The target is the haemolysin activator HlyB C-terminal domain-containing protein from Limnohabitans sp. 2KL-1.

Target sequence: MGSDVGTYRYAEVTVQWCHALYEPGFWQFKASGLIRFKPSGELSSLDRFYLGGQDTVRGYSLGSASGDQGVLAQLEMRRSLRYAGLVSGEAYAFLDWGTAQDPAKSASDRLRSAGLGAQLKVNDTLGVDVMASRQLAPHLTSPTRVMVRLVLSH

Starting minibinder sequence: HLRLPKEPARREQRRLARESGSAILIIIRFKDSDGNIIDFIKLARRDGDRWVPSIRVYRDGEEIEIEN

Every structure and outcome here is a computed prediction, not a laboratory measurement.

Problem: Is F30I+K31Y predicted to improve binding to the target?

Solution: No, it is predicted to bind worse than the starting design, which remains the current lead. Both mutations lie in the binder's first strand, which pairs with a target strand. Ile30 loses Phe30's contact with target Ala11. Tyr31 keeps the backbone hydrogen bonds but gives up Lys31's salt bridge to target Asp47. Either loss could matter.

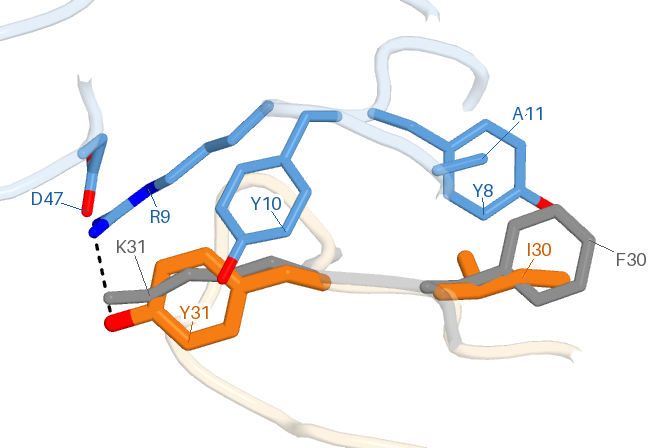
K31Y and F30I near target Tyr8, Ala11 and Asp47, with old side chains gray, new ones orange and target residues blue. Each close-up shows one of several predicted models, with close polar atoms joined by dashes; the text counts only contacts that most of the models share.

Problem: Is S22E+L25H expected to increase affinity?

Solution: No, a decrease is expected. In the same binder strand, Ser22 hydrogen-bonds to target His19, whereas Glu22 rests against it and bonds to target Trp17. His25 preserves Leu25's backbone pairing with target Gln16, but the binder repositions and its Gln13 loses a bond to that residue. Neither mutation can be singled out.

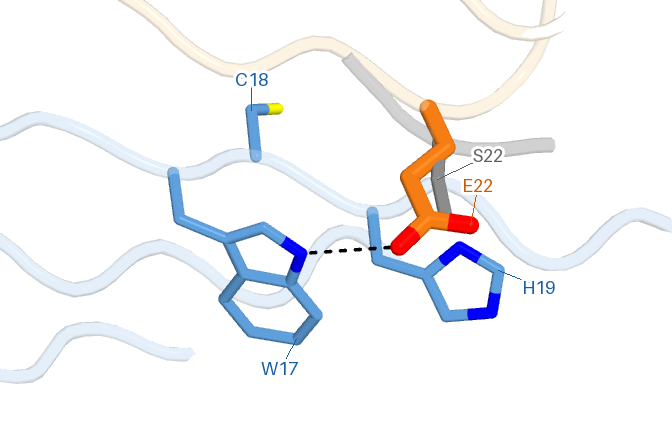
S22E beside target Trp17, Cys18 and His19.

Problem: Before R14W+S22D+R29H goes on an order sheet, is it predicted to hurt binding?

Solution: No, it looks essentially neutral. In the binder's helix, Trp14 trades Arg14's bonds to target Gln28 and Glu90 for contact with target Gln16. Along the strand, Asp22 adds a hydrogen bond to the backbone of target Ala20, and His29 adds one to target Tyr10. The binder settles differently, and gains may offset losses. The current lead stays.

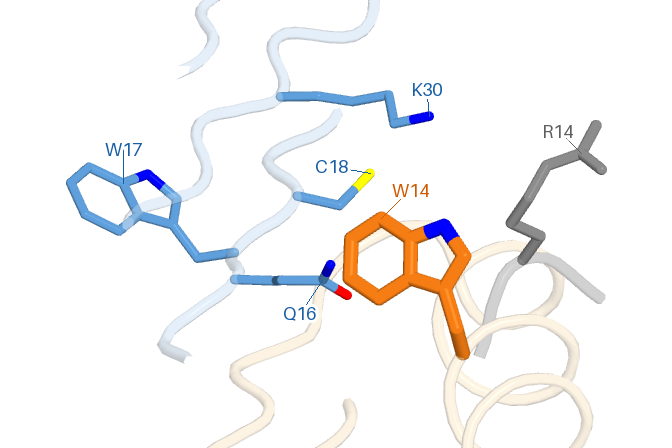
R14W near target Gln16, Trp17 and Cys18, with the old binder overlaid on the new pose.

Problem: How would R18K+S33P change the predicted interaction?

Solution: It likely wouldn't change it, and neither mutation is kept. Helix residue Arg18 lies against target Gly25, while Lys18 only grazes that area but remains positive. In the binder loop after the first strand, Pro33 retains Ser33's backbone bond to target Arg9 and adds contact with target Thr7.

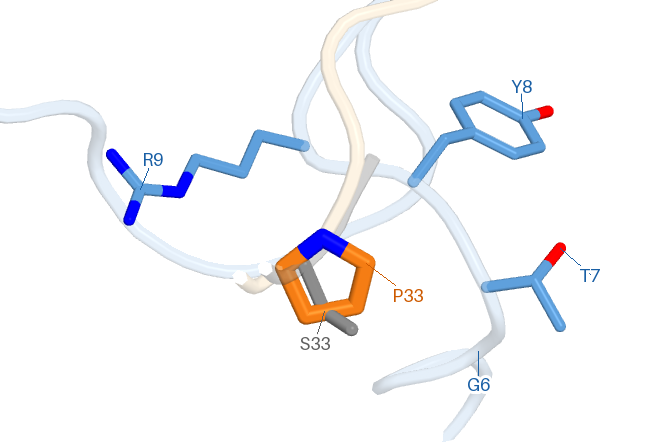
S33P beside target Thr7, Tyr8 and Arg9.

Problem: Is predicted binding diminished in the K31F+D34N variant?

Solution: Yes, diminished, so the current lead stands. Binder Phe31 still touches target Tyr10 but cannot form a salt bridge with target Asp47. Loop residue Asp34 only brushed target Arg9, and Asn34 makes no lasting contact. Both aromatic replacements of Lys31 have accompanied a decline, suggesting that its charge matters, though neither came alone.

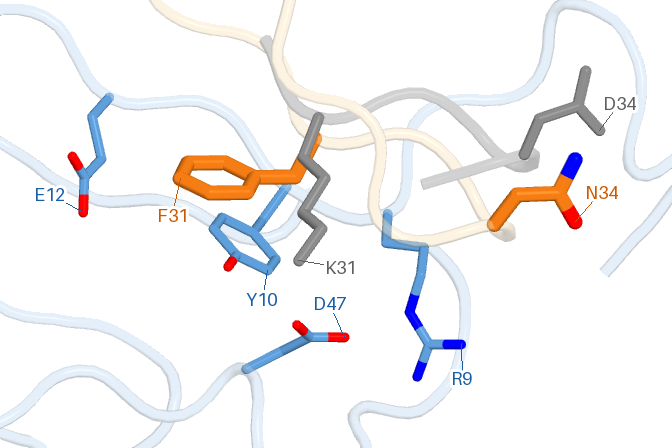
K31F and D34N near target Arg9, Tyr10 and Asp47.

Problem: Following R10Q+Q13N, how does predicted binding compare with the current lead?

Solution: It is better, and this design becomes the current lead. Both helix positions face target Gln16. Binder Gln10 rests against it where Arg10 made a hydrogen bond, and Asn13 keeps only Gln13's bond to its backbone. Elsewhere, binder Lys6 gains a salt bridge to target Glu12, and binder Ser33 pairs with the backbone of target Tyr8. The shorter side chains may let the helix sit more comfortably.

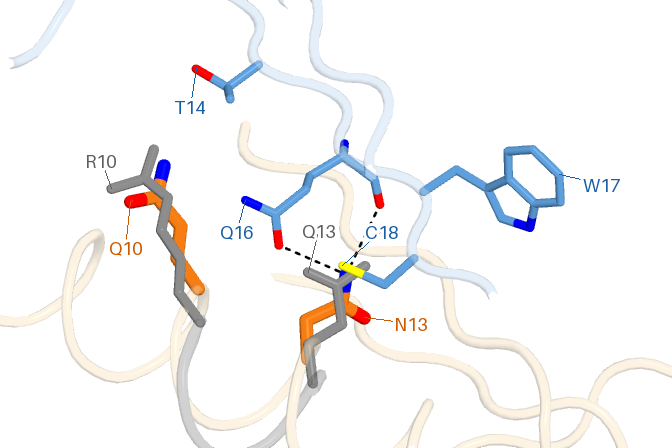
Q13N and R10Q near target Thr14, Gln16 and Cys18.

Problem: Does I24L+S33P+F40R improve modelled binding?

Solution: No, it is roughly neutral, and none is carried forward. Binder position 24 stays hydrophobic, moving its contact from target Val15 to Trp17. Pro33, lacking an amide hydrogen, exchanges Ser33's bonds with target Tyr8 for a backbone bond to target Arg9. Position 40, in the binder's second strand, has no stable contact either way.

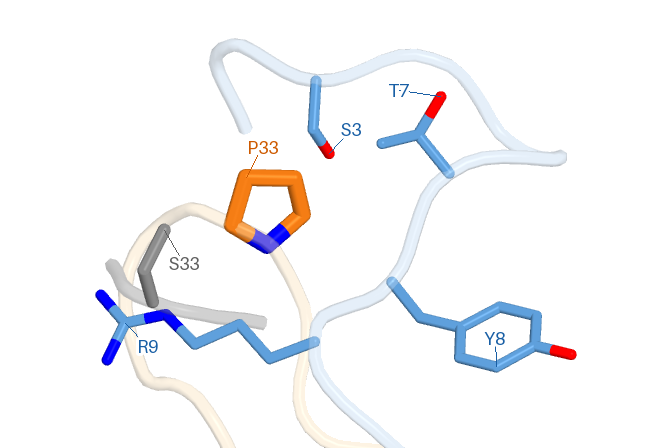
S33P near target Thr7, Tyr8 and Arg9, with the old binder overlaid on the new pose.

Problem: Is L25F+R29M expected to raise affinity?

Solution: No, a large decrease is expected. Both binder residues keep their strand pairing and even add contacts, Phe25 with target Gln16 and Met29 with target Tyr10 and Glu12. However, binder Lys6 loses its salt bridge and binder Ser33 its bonds to target Tyr8. These changes don't readily explain so large a drop, though both ring substitutions at Leu25 have appeared in poorer designs.

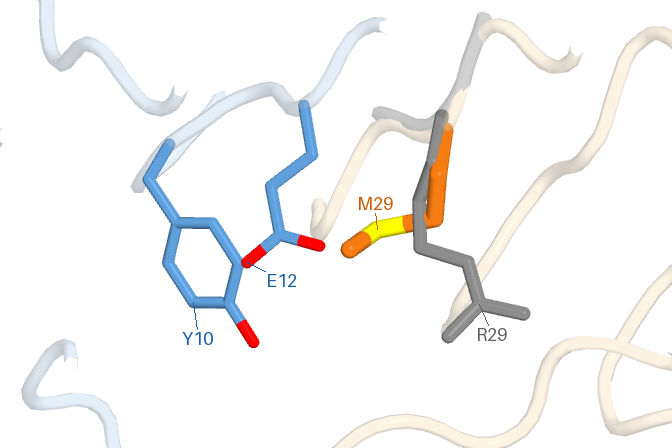
R29M beside target Tyr10 and Glu12.

Problem: Would ordering Y58F+E65P mean accepting weaker predicted binding?

Solution: No, it is essentially neutral, and the current lead is unchanged. Binder position 58 lies in the third strand and position 65 in a loop. Neither engages the target consistently before or after, which probably explains the indifference.

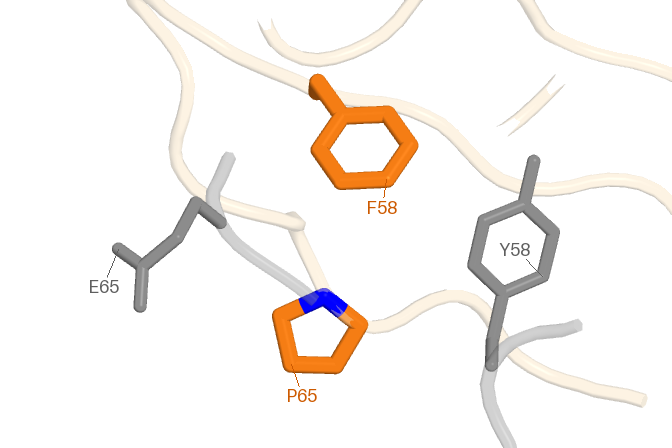
Y58F and E65P, with the old binder overlaid on the new pose and no target residue close enough to draw.

Problem: How would R18Q+A23L alter the modelled interaction?

Solution: It would weaken it. In the current lead, binder Arg18 forms a salt bridge with target Glu90, which uncharged Gln18 replaces with contact to target Gln28. Binder Leu23 keeps Ala23's backbone pairing with target Cys18, but binder Lys6 and Asn13 lose their bonds to the target. Lost charge and added bulk are both plausible causes.

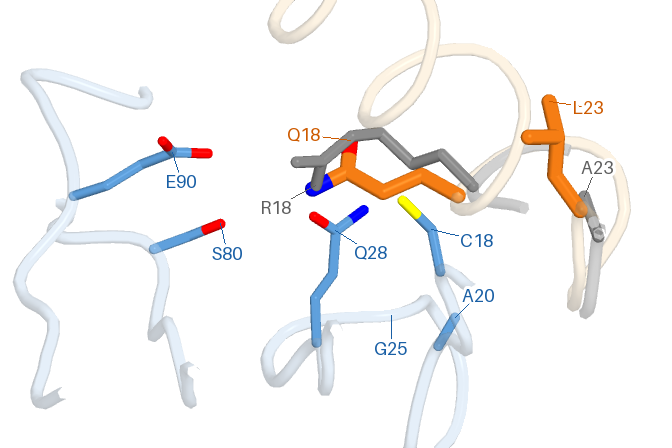
R18Q and A23L near target Cys18, Gln28 and Glu90.

Problem: Is computed binding diminished with P8R+Q10R?

Solution: No, it is about the same, and neither mutation is kept. Helix position 8 makes no lasting target contact as proline or arginine. The restored binder Arg10 only skims target Gln16, which Gln10 lay against. This hints that Asn13 mattered more than Gln10 in the earlier gain.

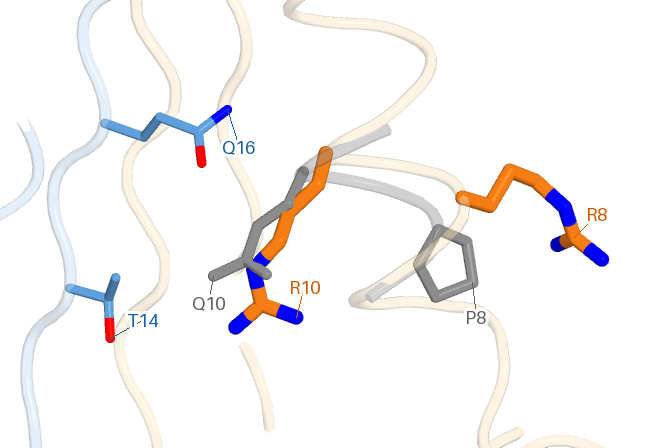
Q10R and P8R with target Thr14 and Gln16.

Problem: After K6P+Q10R+V52I, how does the binder compare with the current lead?

Solution: It is predicted to bind worse. Binder Pro6 removes Lys6's salt bridge to target Glu12 and may disturb the helix. Binder Arg10 again skims target Gln16, while third-strand position 52 stays clear of the target. Since Q10R was just tolerated, K6P is the likeliest cause, though it is not isolated.

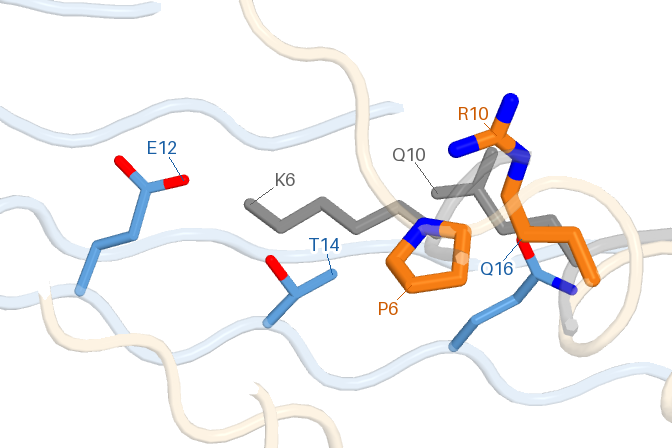
Q10R and K6P near target Glu12, Thr14 and Gln16.

Problem: Is P8R+S33P+K42L predicted to improve binding?

Solution: Yes, and all three mutations join the current lead. Binder Pro33 touches target Thr7 and bonds to target Arg9 in place of Ser33's bonds to target Tyr8. Binder Asn13 gains contact with target Cys18, and binder Arg29 with target Tyr10. Neither position 8 nor second-strand position 42 engages the target. P8R and S33P were in neutral trials before, so K42L or the combination may act indirectly; the contacts don't settle it.

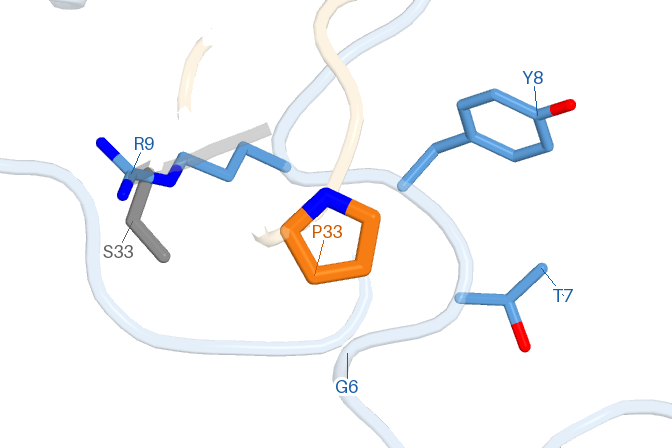
S33P beside target Thr7, Tyr8 and Arg9, with the old binder overlaid on the new pose.

Problem: Is R14Y+A17E+R18I expected to increase affinity?

Solution: No, a large decrease is expected. The binder's helix loses both salt bridges to target Glu90, from Arg14 and Arg18, and Glu17 lacks Ala17's contact with target Cys18. The binder moves, with Tyr14 bonding to target Gln16 and Ile18 lying along target Cys18 to Ala20. Turning this helix face from positive to negative probably suits target Glu90 poorly.

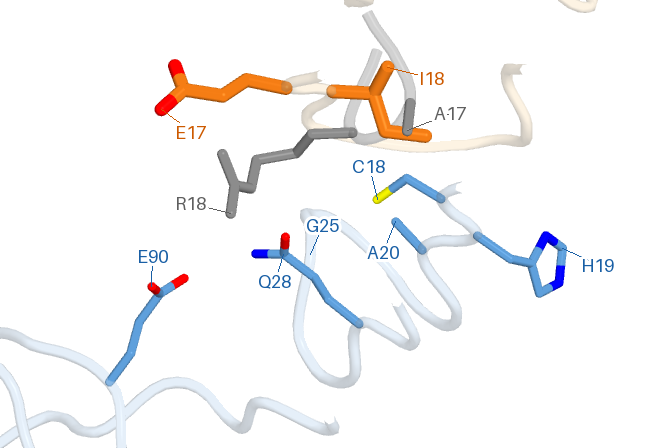
R18I and A17E near target Cys18, His19, Ala20 and Glu90.

Problem: Before I24L+D60N is ordered, should we expect it to hurt binding?

Solution: No, the prediction is essentially neutral, and the current lead stays. Binder Leu24 lies against target Trp17 just as Ile24 does, so either hydrophobic shape seems adequate. Binder loop position 60 remains out of contact. Binder Ser22 loses its hydrogen bond to target His19 without evident cost.

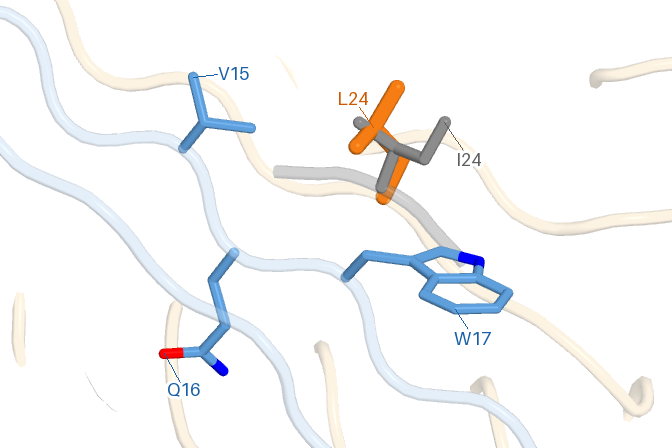
I24L beside target Val15, Gln16 and Trp17.

Problem: What would A17Y+G35D do to the predicted interaction?

Solution: It would weaken it, despite new contacts. Binder Tyr17 reaches beyond target Cys18 to His19, Ala20 and Gln28, but binder Gln10 and Asn13 lose hydrogen bonds to target Gln16, as though the ring displaces the helix. In the binder's second strand, Asp35 gains a salt bridge to target Arg9, which Gly35 only grazed, but also approaches negative target Asp47. Either mutation could be responsible.

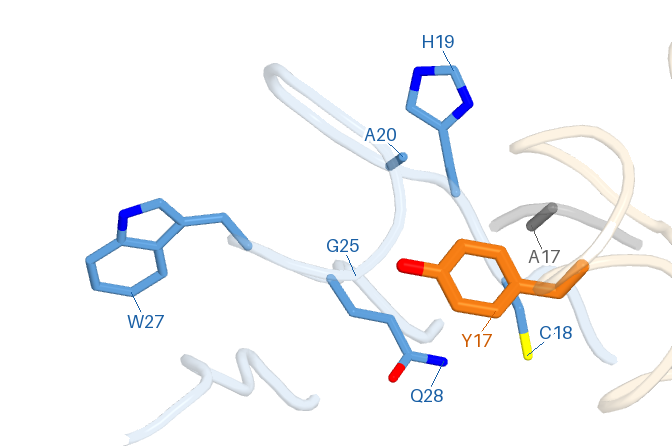
A17Y near target Cys18, His19, Ala20 and Gln28.

Problem: Is modelled binding diminished in the R3E+I24L variant?

Solution: No, it is about the same, and neither mutation is adopted. Early in the binder's helix, Glu3 loses Arg3's salt bridge to target Asp55, while Leu24 again preserves contact with target Trp17. That bridge appears dispensable.

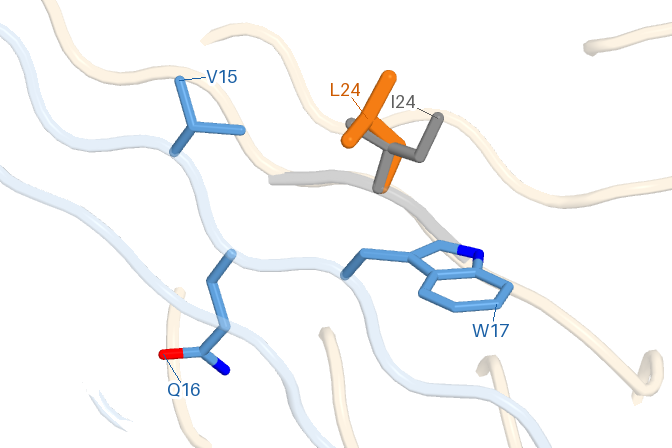
I24L with target Val15, Gln16 and Trp17.

Problem: Following R3E+A23E, how does predicted binding compare with the current lead?

Solution: It is far worse. Binder Glu3 again lacks the bridge to target Asp55, but that was just tolerated, which points to A23E. Binder Glu23 still pairs with the backbone of target Cys18, yet binder Arg14 switches from target Glu90 to Glu76, and binder Asn13 loses its bond to the backbone of target Gln16. As with leucine here, a larger side chain may unsettle the helix.

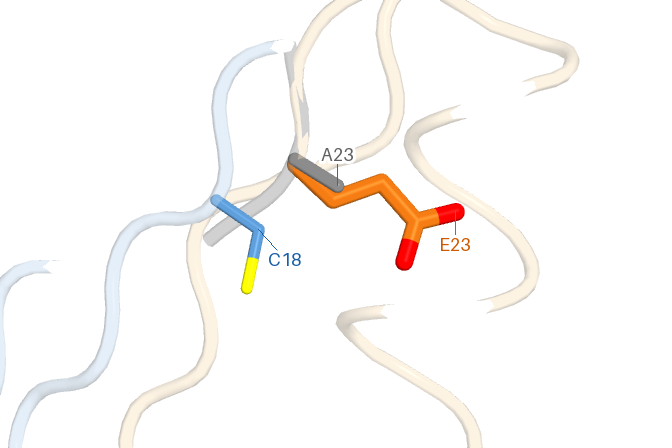
A23E beside target Cys18.

The best design overall carries P8R+R10Q+Q13N+S33P+K42L. It has a confidently modelled interface and is predicted to bind far better than the starting design.

Final sequence: HLRLPKERAQRENRRLARESGSAILIIIRFKDPDGNIIDFILLARRDGDRWVPSIRVYRDGEEIEIEN

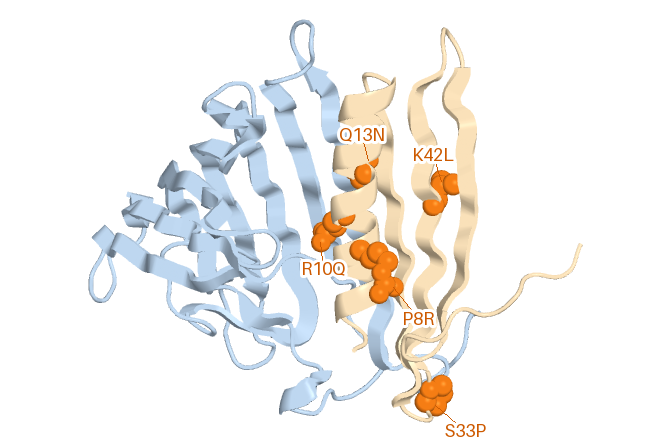
The final complex, with the target pale blue, the binder pale orange and side chains that differ from the start as orange spheres.

The predictions favor a binder strand that pairs, through positions 21 to 31, with the target's backbone from Ala20 to Arg9. Along it they favor small Ala23, Leu25 over a ring, isoleucine or leucine at 24 against target Trp17, and positive Lys31 facing target Asp47. Binder Ile26, Ile28 and Phe30 supply hydrophobic contact with target Val15, Val13 and Ala11, and the following loop accommodates Pro33.

On the binder's helix, they favor Asn13 and Gln10 beside target Gln16, small Ala17 against target Cys18, Lys6 over proline, and positive charge toward target Glu90 from positions 14 and 18, although Arg14 was replaceable in one combination. They argue against enlarging binder positions 17 and 23, putting aromatics at 31, or stripping the charge that faces target Glu90. Because the mutations came in groups, these preferences remain inferences.